# Mutating a nanobody against a PIN family protein

The target is a putative toxin-antitoxin system toxin component of the PIN family, from Meiothermus.

Target sequence: MRVVLDTNIYISTLIAPASRVARVYWAWRSGQFTLLTSRAQLAELRRVSRYAKFKDIIRPAQAGAMINTLKARAELVPHGKAKPLSQDTDDDLILLIATEGKANYLVSLDEEHVLSLKKVGKTRIIRPEQLMKLLE

Starting nanobody, numbered sequentially along the chain: QVQLVESGGGLVQAGGSLRLSCGASGTDFRANAMGWYRQASGKQRELVASIRNDGTTNYADSVKGRFTISRDNAKNTVYLQMNSLKPEDTAVYYCKAVGLVGGGWYEYWGQGTQVTVSS

All structures and effects on binding here are computed rather than measured, and they may be mistaken.

1. What does R52G do in the nanobody's CDR2? The mutant scores far below the starting design. The arginine hydrogen-bonds to the backbone of target L14 and lies against I15, P17 and I57, whereas glycine only grazes I15. A long side chain seems to be needed to reach both stretches of the target, so R52 stays.

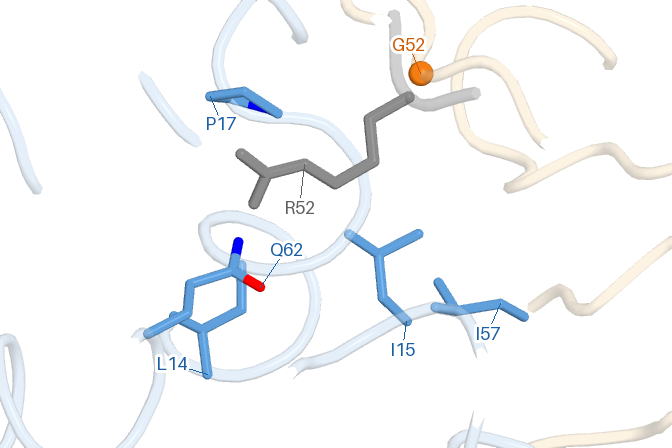
R52G beside target L14, I15, P17 and I57, with the old side chain in gray, the new residue in orange and target residues in blue. Each close-up shows one of several predicted models, with close polar atoms joined by dashes; the text follows the consensus of the predictions, so the two can differ.

2. How does R30M in CDR1 fare? It is predicted to be beneficial. Arginine makes only glancing contact with target A16 and S19, and methionine does the same while also brushing A18, so the contacts explain little. An uncharged side chain may simply suit this alanine-rich loop better. The mutant becomes the parent, the design on which further mutations are made.

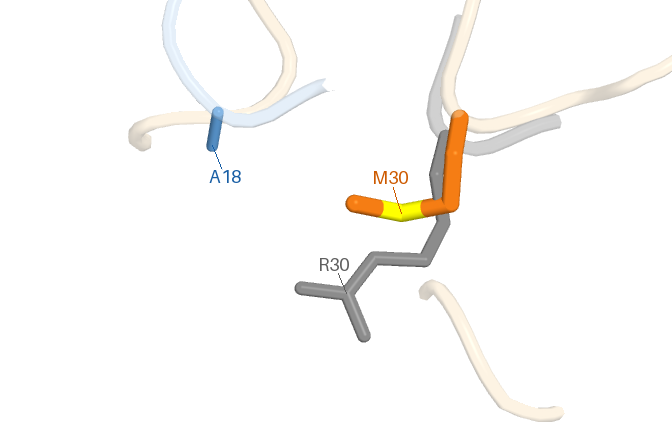
R30M next to target A18.

3. What happens when W105K and E107D are combined in CDR3? The pair is expected to reduce affinity sharply. In the parent, W105 nestles among target N8, I11, S12, I15 and F54, with a hydrogen bond to N8 and another from its backbone to K53, while the nanobody's E107 rests against that lysine. The mutant cannot be placed reliably on the target, so its contacts are unknown. Putting a charge in a largely hydrophobic site is plausibly costly, but the two effects cannot be separated. Neither mutation is kept.

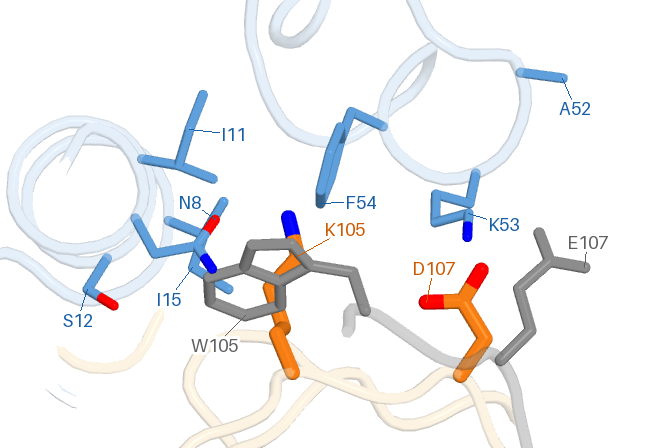
W105K and E107D overlaid on the parent's pose, with target N8, I11, I15, K53 and F54.

4. What about D54S with N58D in CDR2? This mutant ranks lower than the parent. Serine 54 only skims target P17 and A18, where aspartate sits firmly against P17. At nanobody position 58, faint contact with target D56 and R59 gives way to a salt bridge with R59, and the nanobody's R52 adds hydrogen bonds to target Q62 and the I57 backbone. These polar gains may not repay the lost packing or the cost of shedding water, though neither mutation can be singled out. Both are dropped.

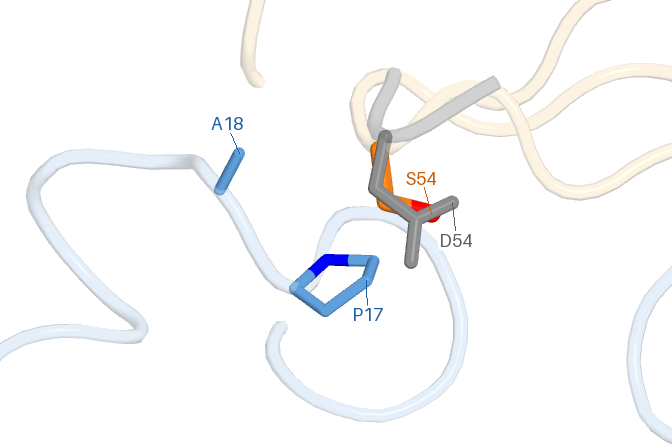
D54S alongside target P17 and A18.

5. How does W105F compare with the parent? It is expected to enhance affinity. Phenylalanine gives up the hydrogen bond to target N8, but it still fits against N8, I11, S12, I15 and F54 and keeps its backbone hydrogen bond to K53. The site therefore seems to value a hydrophobic ring more than tryptophan's polar NH. No new contact accounts for the gain, although the smaller ring may settle more comfortably. W105F joins R30M in the parent.

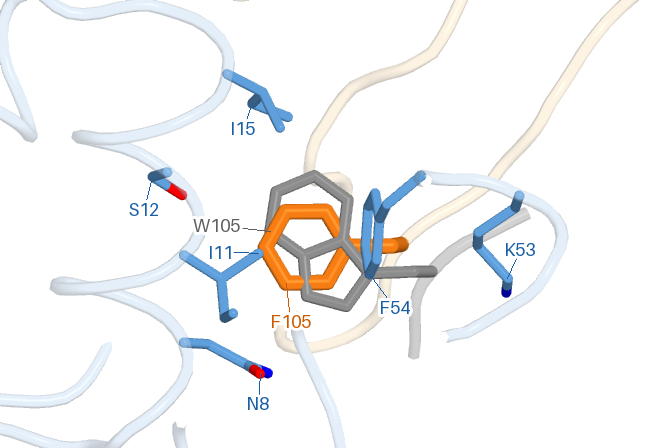
W105F among target N8, I11, S12, I15, K53 and F54.

6. What is the effect of E107Y? It is predicted to be deleterious. In the current parent, glutamate only just reaches target K53, while tyrosine lies against it. Closer contact comes at the price of a negative charge near that lysine, and the lost attraction may matter more than the added packing. E107 stays.

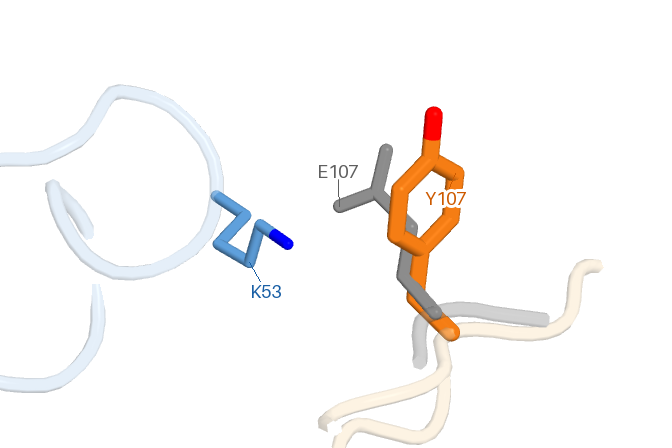
E107Y beside target K53.

7. Where does a mutant with N32K in CDR1 and N53Y in CDR2 land? It ranks far lower than the parent. The nanobody's N32 has only marginal contact with target A16, but its N53 fits against target A16 and A18 and hydrogen-bonds to the A18 backbone. No trustworthy arrangement of the complex emerges for the mutant. Larger side chains may crowd this target loop, though either mutation or both could be responsible. The two asparagines are retained.

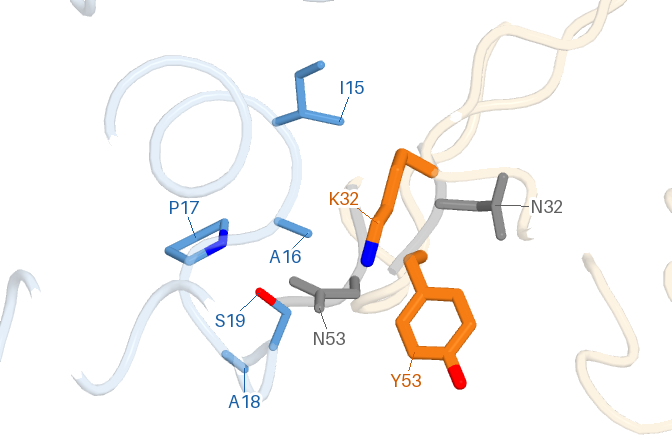
N32K and N53Y along the target stretch from I15 to S19.

8. What does V98M do in CDR3? It is predicted to be neutral. Valine contacts target F54 and I57, while methionine contacts K53 and I57. Elsewhere in the nanobody, L100 comes to rest on target S12, and F105 loses its backbone hydrogen bond to target K53. The gains and losses appear to cancel, and the parent is unchanged.

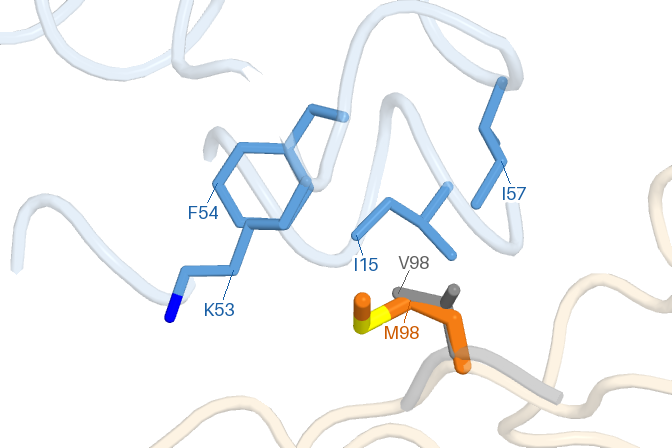
V98M with target I15, K53, F54 and I57.

9. How do N58R and V98L fare together? The mutant scores above the parent. Asparagine 58 hardly reaches target D56 and R59, whereas arginine lies along D56 and hydrogen-bonds to the K55 backbone, despite bringing its positive charge close to R59. Leucine 98 keeps valine's contact with target F54 and trades I57 for K53. The nanobody's L100 again meets target S12, and this time its F105 keeps the backbone hydrogen bond. Either mutation could supply the gain, and both are carried forward.

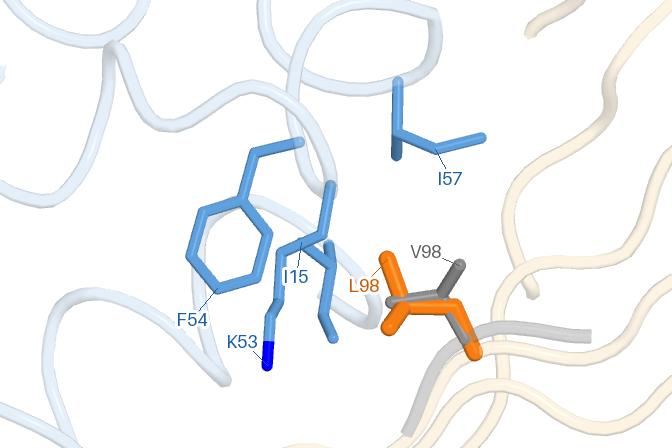
V98L near target I15, K53, F54 and I57.

10. What follows from pairing N53S with the reversal R58N? The mutant ranks level with the parent. Serine 53 keeps the contact with target A16 and the hydrogen bond to the A18 backbone, but loses the packing against A18. Asparagine 58 gives up the bond to target K55 and only brushes D56 and R59, and the nanobody's E107 slips away from target K53. These contacts may be worth little, or relief from charge repulsion at target R59 may offset their loss. The parent stands.

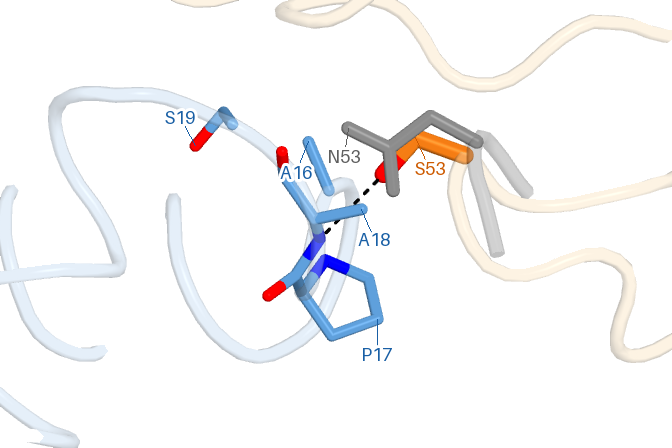
N53S beside target A16, P17, A18 and S19.

11. How does G103S in CDR3 affect the design? It is expected to leave affinity about the same. Both residues hydrogen-bond to target N8 through their backbone. Serine adds contact with target D110, while the nanobody's L100 loses its packing against target N8 and S12. There seems to be room for a side chain here, but the exchange brings no net gain and glycine stays.

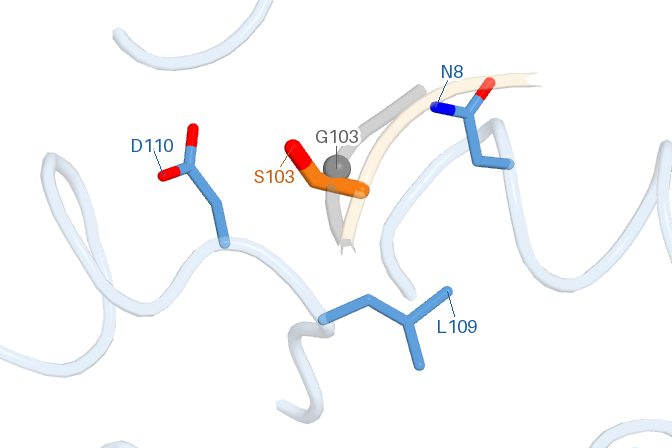
G103S with target N8, L109 and D110.

12. What about L100M in the same loop? It scores on a par with the parent. Methionine preserves leucine's contacts with target N8, S12 and L109 and extends to V21, while the nanobody's L98 picks up target I15. Leucine may already provide most of the useful hydrophobic cover for this patch, and it is retained.

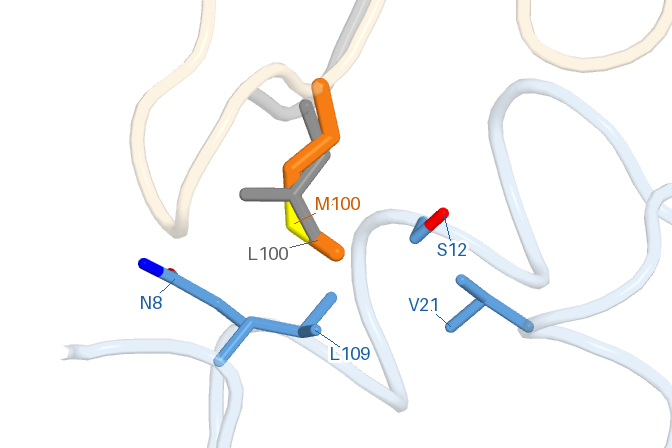
L100M among target N8, S12, V21 and L109.

13. What does N53S do on its own? The prediction is neutral. Serine again keeps the contact with target A16 and the hydrogen bond to the A18 backbone, while the packing against A18 disappears, as does that between the nanobody's E107 and target K53. A small polar residue able to make this bond appears sufficient. This mutant differs from that of trial 10 only at position 58, so arginine there seems to offer little over asparagine, at least alongside S53. N53 stays.

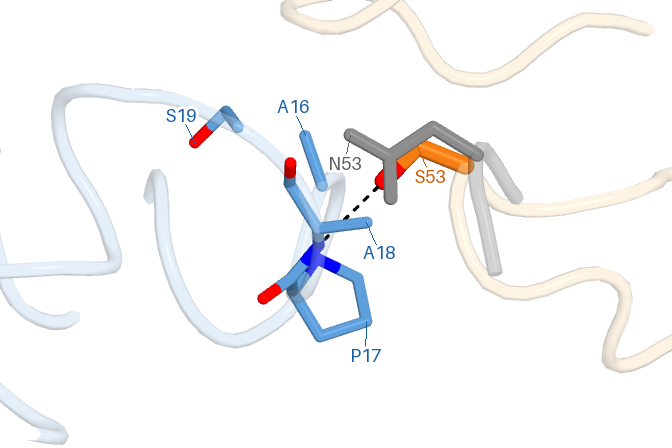
N53S facing the target loop from A16 to S19.

14. What happens when R58N is combined with L98F? The pair is predicted to be strongly deleterious. Asparagine 58 swaps arginine's contacts with target K55 and D56 for a hydrogen bond to R59. Phenylalanine 98 adds target I15 and I57 to leucine's K53 and F54, but target K53 loses both its hydrogen bond with the nanobody's F105 backbone and its contact with E107. Since R58N looks harmless in trial 10, one reading is that the bulky ring pushes neighboring CDR3 residues out of place, although L98F is not tested alone. The lost hydrogen bond is unlikely to be the whole story, because the neutral V98M loses it too. Neither mutation is kept.

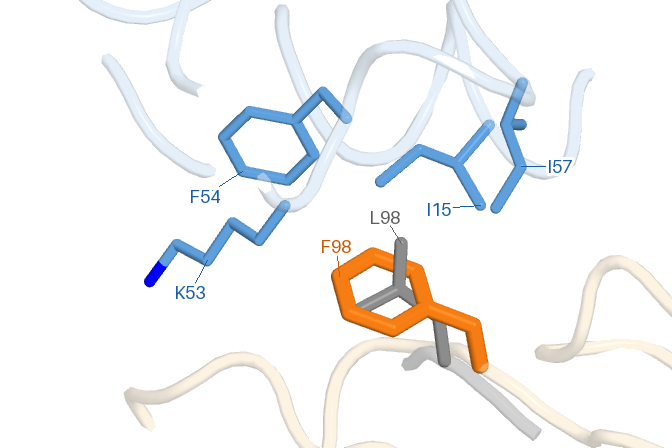
L98F with target I15, K53, F54 and I57.

15. How does G103R fare? It ranks about the same as the parent. Arginine keeps glycine's backbone hydrogen bond to target N8 and stretches across D110 and H113, forming a salt bridge with the first and a hydrogen bond with the second. Such bonds may only repay the cost of displacing water and immobilizing a flexible side chain. With serine also neutral, the backbone seems to matter most here, and G103 remains.

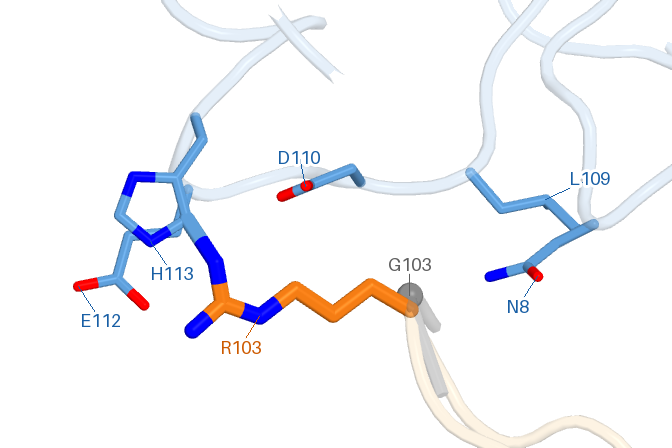
G103R near target N8, L109, D110, E112 and H113.

The best design is the mutant from trial 9, which carries R30M, N58R, V98L and W105F. It ranks far higher than the starting nanobody, and its interface is predicted with confidence.

Final sequence: QVQLVESGGGLVQAGGSLRLSCGASGTDFMANAMGWYRQASGKQRELVASIRNDGTTRYADSVKGRFTISRDNAKNTVYLQMNSLKPEDTAVYYCKALGLVGGGFYEYWGQGTQVTVSS

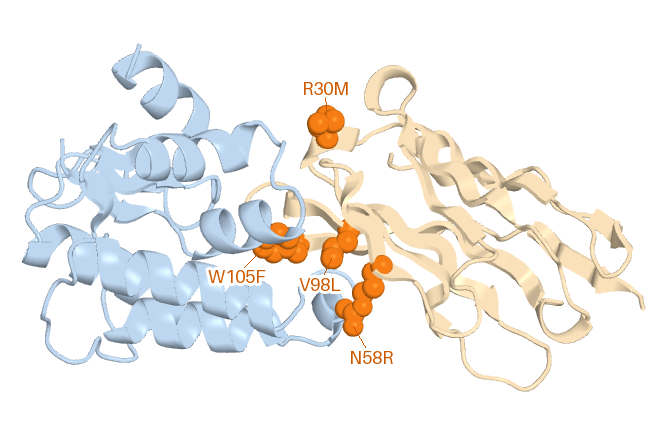
The final complex, with the target in pale blue, the nanobody in pale orange and the side chains changed by R30M, N58R, V98L and W105F as orange spheres.

What does this target want from a binder? In CDR3, the predictions favor an aromatic ring at 105 against target I11, I15 and F54, with phenylalanine ahead of tryptophan. They also favor an aliphatic residue such as leucine at 98, leucine or methionine at 100, and glutamate at 107 near target K53. Nanobody position 103 accepts glycine, serine or arginine, all of which keep its backbone bond to target N8.

In the other loops, the predictions favor arginine at 52 reaching the backbone of target L14, a small polar residue at 53 bonding to the backbone of target A18, and methionine over arginine at 30. Arginine and asparagine both appear acceptable at 58. The nanobody's Y37, L47 and S50 surround target D56 in the model, though their importance is untested.

The predictions argue against removing the side chain at 52 or placing tyrosine at 107, and against the pairs W105K with E107D, N32K with N53Y, D54S with N58D, and R58N with L98F. Added bulk and new salt bridges do not reliably raise predicted affinity here, and side chains that fit the existing interface generally fare better.